Q: The target is a Cys-tRNA(Pro)/Cys-tRNA(Cys) deacylase from Spirochaetota, or possibly one domain of it: MKEIKTNAMRLLEQKKISFEVVEYEFDEEHLDAVHASMSAGLNPEMVYKTIVMKGSSNNLYVFVTPAEFTISLKKARSLTGEKEIELLKLDQLLKYTGYIRGGCSPLGMIKQYPTFIESLAELEDYIYVSAGKRGLQIKITPADLQMATGAVFADFT

The starting design is a 75-residue minibinder: SKKRKRKEKIFDDDEDEDGWDKQAFIELFRSKGLDPKLFEELRKESKKKGLKSFVIMLREVGVTVADFKAAFNAR

Folding the sequences together gives this model.
Amino acid sequence: MKEIKTNAMRLLEQKKISFEVVEYEFDEEHLDAVHASMSAGLNPEMVYKTIVMKGSSNNLYVFVTPAEFTISLKKARSLTGEKEIELLKLDQLLKYTGYIRGGCSPLGMIKQYPTFIESLAELEDYIYVSAGKRGLQIKITPADLQMATGAVFADFT
Amino acid sequence: SKKRKRKEKIFDDDEDEDGWDKQAFIELFRSKGLDPKLFEELRKESKKKGLKSFVIMLREVGVTVADFKAAFNAR
Repeated sequence: MKEIKTNAMRLLEQKKISFEVVEYEFDEEHLDAVHASMSAGLNPEMVYKTIVMKGSSNNLYVFVTPAEFTISLKKARSLTGEKEIELLKLDQLLKYTGYIRGGCSPLGMIKQYPTFIESLAELEDYIYVSAGKRGLQIKITPADLQMATGAVFADFT
Repeated sequence: SKKRKRKEKIFDDDEDEDGWDKQAFIELFRSKGLDPKLFEELRKESKKKGLKSFVIMLREVGVTVADFKAAFNAR
């Protein structure tokens, strides 16, 4: 069977960063990160979702967040300097990132956006993020994810 | 050697069941102007909820993840 290589995987390989790929089953009714972790047999505390937000300035920001936590809008505004900030509308996700819901990776987006990783990630030896395709997760260290994305660790949950 | 193992076990059991350096955290709290008793209270509350919960409680009182890691790793 042919190996699947996503933009996220190609980026990590080009940077010579170690990672593992985990496959999971999904259906269109259960695309959230918590369901993905359960389907893969992963501890949901180790699974991080990628949330794209749009500020009132029309700038986009990427937040890598523990799957079971929600983003504090107050902290997100403070961190970005935006007067207001909201989720990027789902119908715009593909246009601005190249990814669809349930398959959004912080790695290999079609454009480079300011990226924040929840500082809680630094407590883990490794975390799981989308590989950029539904059914695929990447296991990676937080430091390597930071290096690959140029992200800043921050407190926003 | 039994003698060396007993000495290390006594220090670990007396200081912290998880092997944390209480003194480093006490000094961190003092440096932030916080009562070290607050560390003990937050740690007791967090034992039922886990490490992430503890660190979030620390963040609420102004102790960052970076501060926590520095105190945890600074031996």

How does it sit on the target?

A: All structures and binding effects here are computed, not measured. Binder V55, I56 and F68, in helices 4 and 5, cover a hydrophobic patch of target F69, L120 and L123, while binder V65 rests against target S119. Binder K52 forms a salt bridge with target E124 and a hydrogen bond to the backbone of target E45. Binder R59 pairs with target E118 and D155, close to the like charge of target K75. This design is the first baseline, and any variant that improves on the baseline replaces it.

Q: What does V65→K in binder helix 5 do?

A: The predicted effect is strongly negative. Valine lies against target S119, whereas the lysine variant cannot be placed reliably. A long, charged side chain may not fit there.

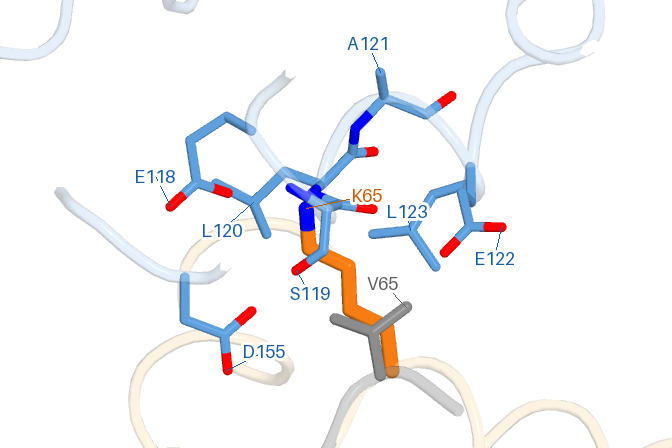
V65→K laid onto the baseline pose near target S119 and D155, with the old side chain gray, the new one orange and target residues blue. The close-ups each come from a single predicted structure, whose polar contacts are dashed; the text follows the consensus of the predictions, so the two can differ.

Q: And V65→S?

A: Predicted binding is about unchanged, so valine stays. Serine trades the packing against target S119 for hydrogen bonds to target D155. Binder R59 also reaches target L120, and binder K69 pairs with target E122. A small polar residue seems acceptable here.

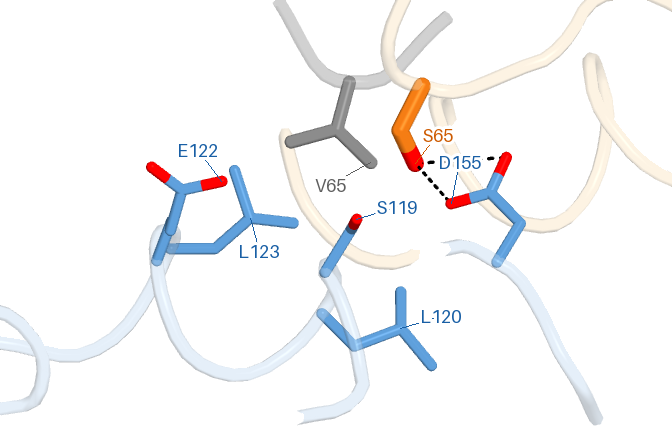
V65→S beside target S119 and D155.

Q: How about L51→M with V55→L, in helix 4?

A: This variant is a poorer predicted binder. In the baseline, binder L51 grazes target L123, and binder V55 nestles against target L120 and L123. Both swaps remain hydrophobic, yet the pose becomes uncertain. Shape may matter, though neither swap can be blamed alone.

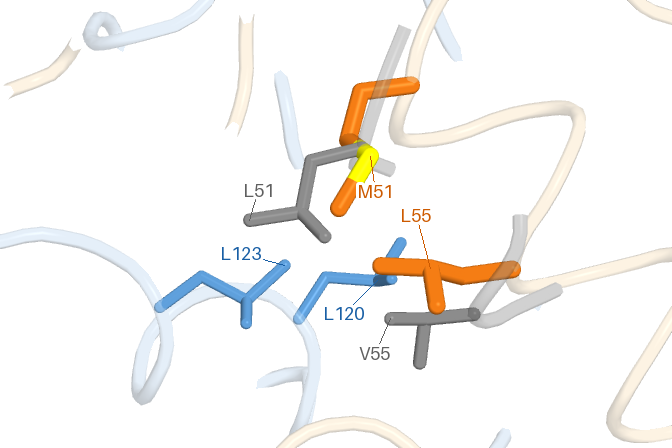
L51→M and V55→L beside target L120 and L123.

Q: What happens with R59→N and V65→N together?

A: The calculation strongly disfavors them. They remove the charge that pairs with target E118 and D155, along with the valine against target S119. No dependable pose emerges, and the two effects cannot be separated.

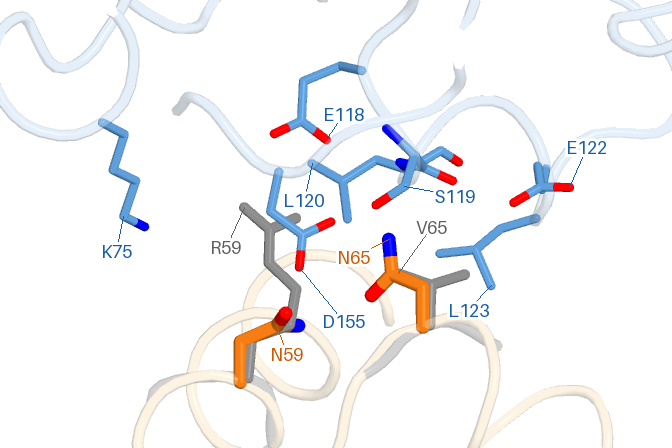
R59→N and V65→N laid onto the baseline pose near target E118, S119 and D155.

Q: What about K52→S in helix 4?

A: The predicted effect is neutral, and the baseline stands. Lysine's links to target E45 and E124 give way to serine contacts with target F69 and L120, while binder V65 gains contact with target L123. The new packing may offset the lost polar bonds.

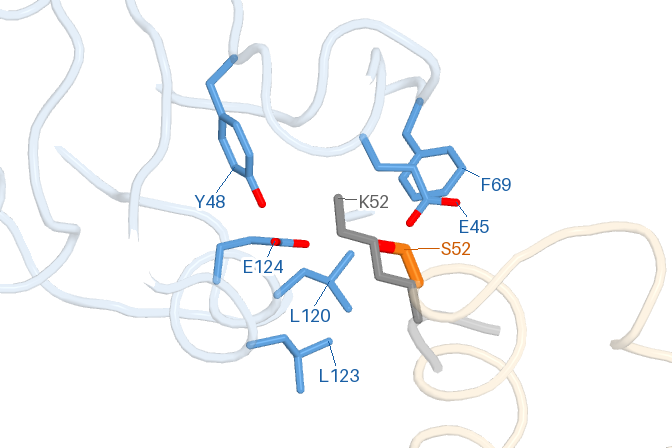
K52→S among target E45, F69, L120 and E124.

Q: How does R59→K, in the same helix, fare?

A: It is disfavored by the calculation. Arginine bridges target E118 and D155, but with lysine the binder has no trustworthy placement. Positive charge alone seems insufficient, perhaps because arginine's broad, flat guanidinium group engages two carboxylates more readily than lysine's single amine.

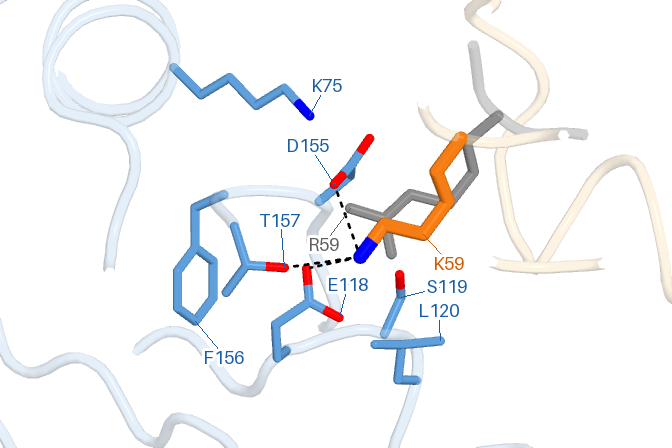
R59→K near target K75, E118 and D155.

Q: And R59→N with E60→Q?

A: That gives a much poorer predicted binder, with an unresolved pose. Binder E60 only skims target K75 in the baseline, so losing arginine's salt bridges to target E118 and D155 is the likelier cause, although the pair does not isolate it.

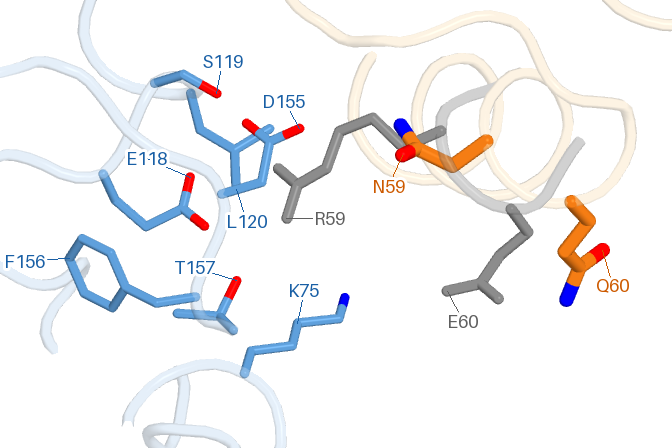
R59→N and E60→Q laid onto the baseline pose near target K75, E118 and D155.

Q: What comes of K52→R with K69→L?

A: The predicted effect is positive, and both swaps enter the baseline. Where binder K52 pairs with target E124, arginine pairs with target E45 and E68 and lies against target F69. In helix 5, leucine turns a marginal contact with target E122 into real packing. Binder R59 gains target L120 as binder V55 loses it, and binder V65 gains target L123. Either swap, or both, could supply the benefit.

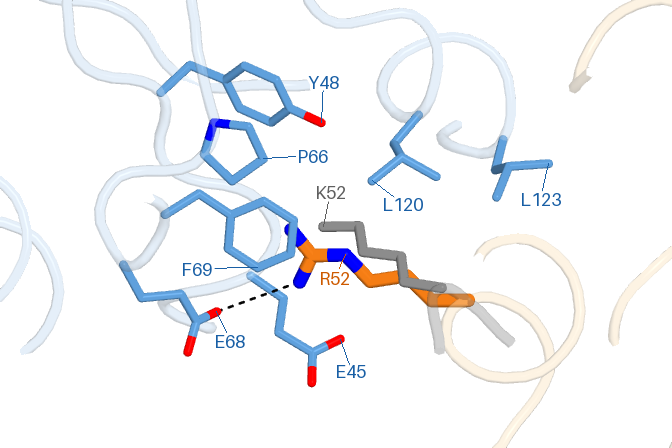
K52→R among target E45, E68 and F69.

Q: What does F68→H in helix 5 do?

A: It is heavily disfavored by the calculation. Binder F68 sits against target L123, and with histidine no reliable arrangement is found. The smaller, more polar ring is probably a poor partner for leucine.

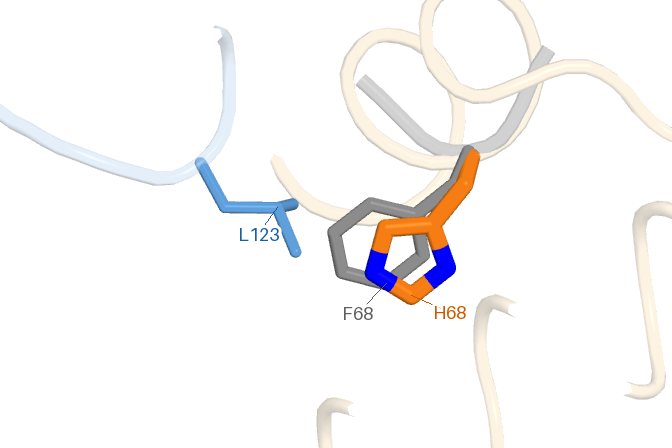
F68→H beside target L123.

Q: And K2→H in helix 1?

A: The calculation is indifferent, so lysine stays. Neither residue keeps a steady contact with the target, which fits that result.

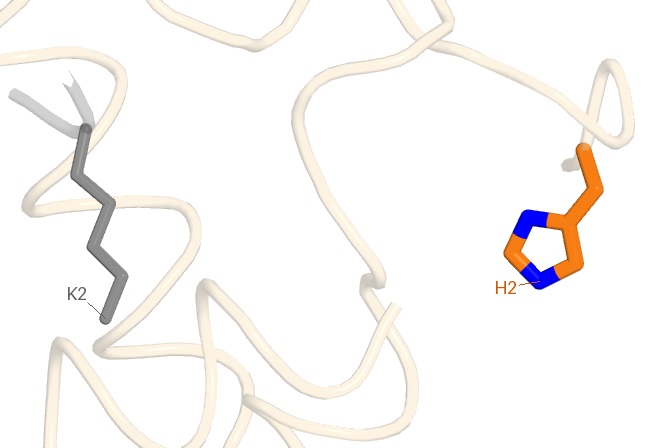
K2→H with the old binder laid onto the new pose and no target residue near enough to draw.

Q: How about S46→G in helix 3?

A: This is a better predicted binder and becomes the baseline. Neither serine nor glycine contacts the target steadily, so local contacts do not explain it. Elsewhere, binder K5 pairs with target E124, and binder K7 and L51 meet target L123 as binder V65 leaves it. Glycine might act indirectly, by letting the helices settle differently.

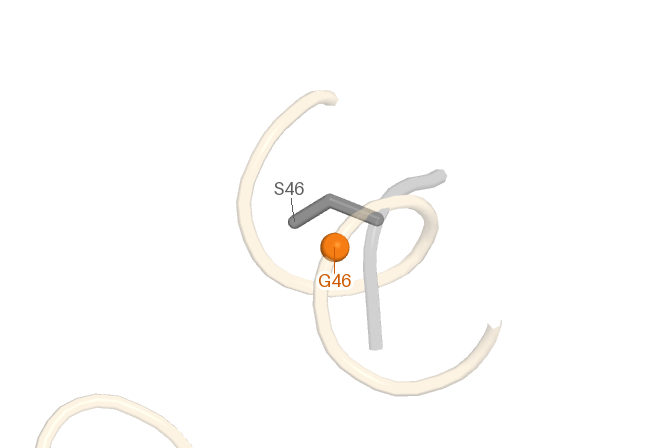
S46→G, with no target residue near enough to draw.

Q: What if L69→K restores the original lysine?

A: The predicted effect is negative, so leucine stays. Both side chains lie against target E122, and lysine even adds a salt bridge to it, so the contacts alone do not account for the result. An exposed ion pair may not repay the cost of shedding water and restraining a flexible side chain.

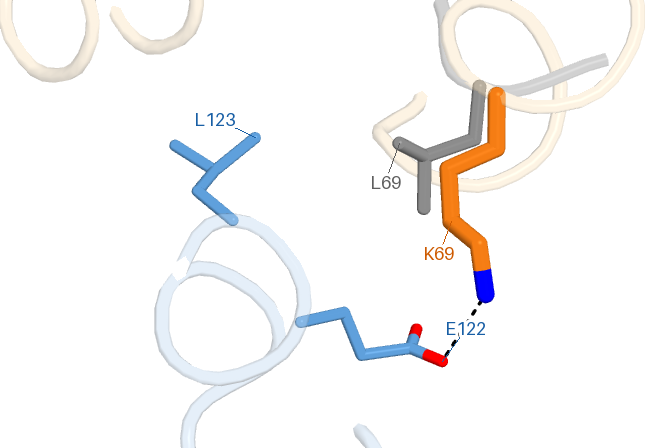
L69→K beside target E122 and L123.

Q: What about K5→T with K7→F, in helix 1?

A: The variant is a comparable predicted binder and is not carried forward. Threonine gives up the salt bridge to target E124 and only brushes target L123, while phenylalanine keeps position 7 against that leucine. The swaps could each be neutral, or could cancel out.

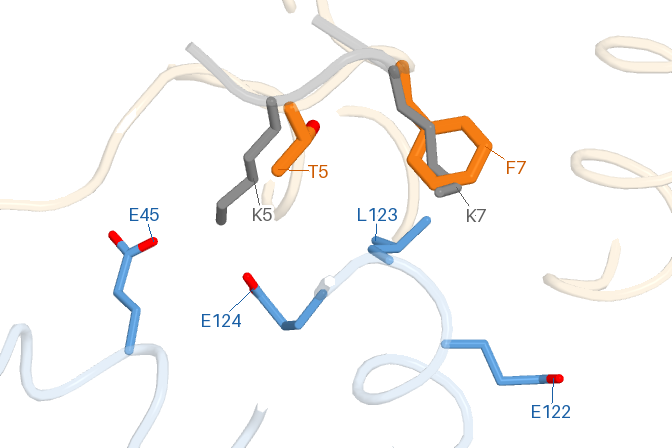
K5→T and K7→F near target L123 and E124.

Q: How does R52→V fare?

A: It is neither favored nor disfavored by the calculation, and arginine remains. Valine keeps the contacts with target F69 and L120 but loses those with target E45 and E68. The pose shifts: binder S1 engages target E124 and D125, binder K5 releases target E124, and binder K7 and L51 leave target L123. Charge at position 52 appears dispensable.

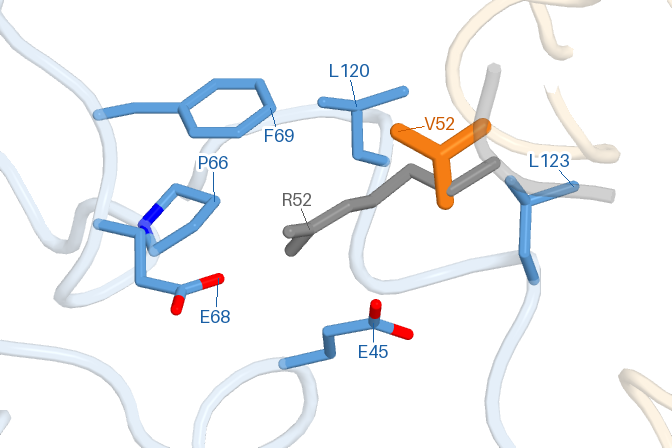
R52→V among target E45, E68, F69 and L120.

Q: And R59→Q?

A: The result is a poorer predicted binder. Arginine pairs with target E118 and D155, hydrogen-bonds to target S119 and leans on target L120. The shorter, neutral glutamine hardly reaches target S119, L120 and D155. New contacts from binder K5 to target E45 and E124 apparently fail to compensate.

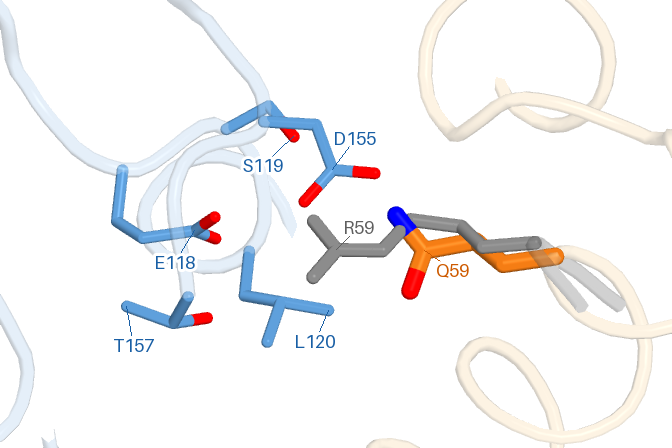
R59→Q near target E118, S119, L120 and D155.

Q: What does K7→L do?

A: The calculation favors it, and it joins the baseline. Like lysine, leucine rests against target L123, but it offers a wholly nonpolar side chain. Binder S1 gains a hydrogen bond to target E124 and contact with target D125, and the backbone of binder K2 bonds to that aspartate. Binder K5 loses target E124, and binder L51 loses target L123. The gain may reflect better seating of the binder's N-terminus.

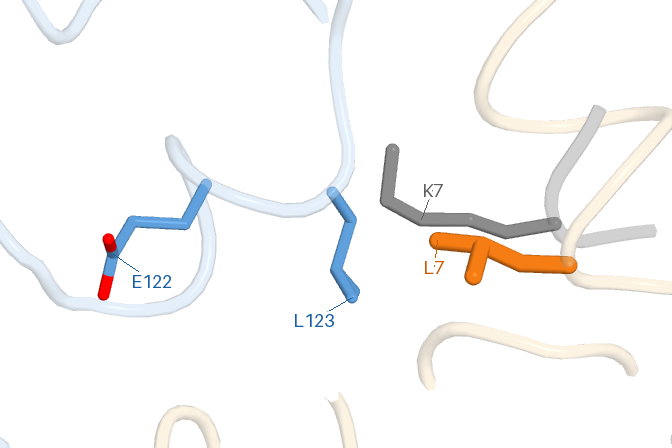
K7→L beside target E122 and L123.

Q: And L7→N?

A: Here the predicted effect is negative, and leucine is kept. Asparagine scarcely meets target L123, and the contacts of binder S1 and K2 with target E124 and D125 disappear, although binder K5 regains its salt bridge. Lysine, phenylalanine and leucine all offer target L123 a hydrocarbon surface, which asparagine is probably too short and polar to match.

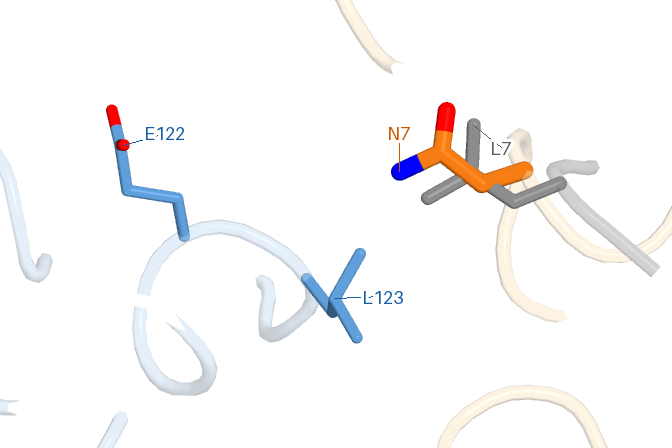
L7→N beside target E122 and L123.

Q: Which design is best overall?

A: The one carrying K7→L, S46→G, K52→R and K69→L: SKKRKRLEKIFDDDEDEDGWDKQAFIELFRSKGLDPKLFEELRKEGKKKGLRSFVIMLREVGVTVADFLAAFNAR

It is a far better predicted binder than the start, with a confidently modelled interface. Helices 4 and 5 still cover the hydrophobic patch, joined by binder L7. Binder S1, K2 and K3 hydrogen-bond along the target stretch from E122 to D125, and binder R4 pairs with target E45 and E124.

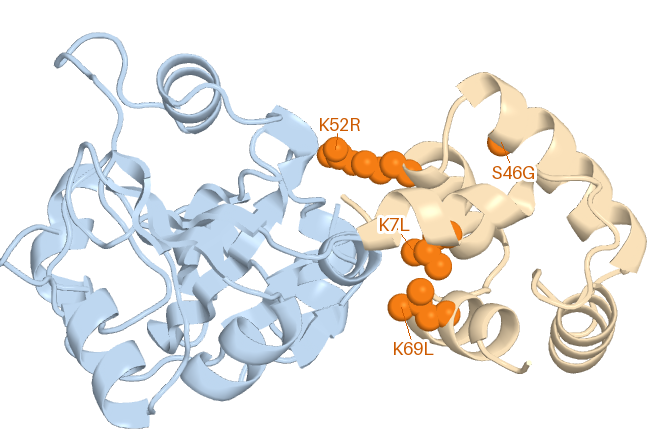
The final complex, with the target pale blue, the binder pale orange and side chains that differ from the start as orange spheres.

Q: So what does this target want from a binder?

A: The predictions favor nonpolar cover for target F69, L120 and L123, supplied by binder L7, V55, I56 and F68, with polar partners for the surrounding acids. The clearest of these is binder R59 against target E118 and D155, which neither lysine nor glutamine replaces. Binder position 65 suits a small side chain, valine or serine, while position 52 is permissive. Leucine is preferred to lysine at binder positions 7 and 69, and glycine to serine at 46, away from the interface.

The predictions argue against lysine at binder position 65, histidine at 68, asparagine at 7, and methionine at 51 combined with leucine at 55. Even on this acidic surface, an extra salt bridge does not guarantee a better predicted binder.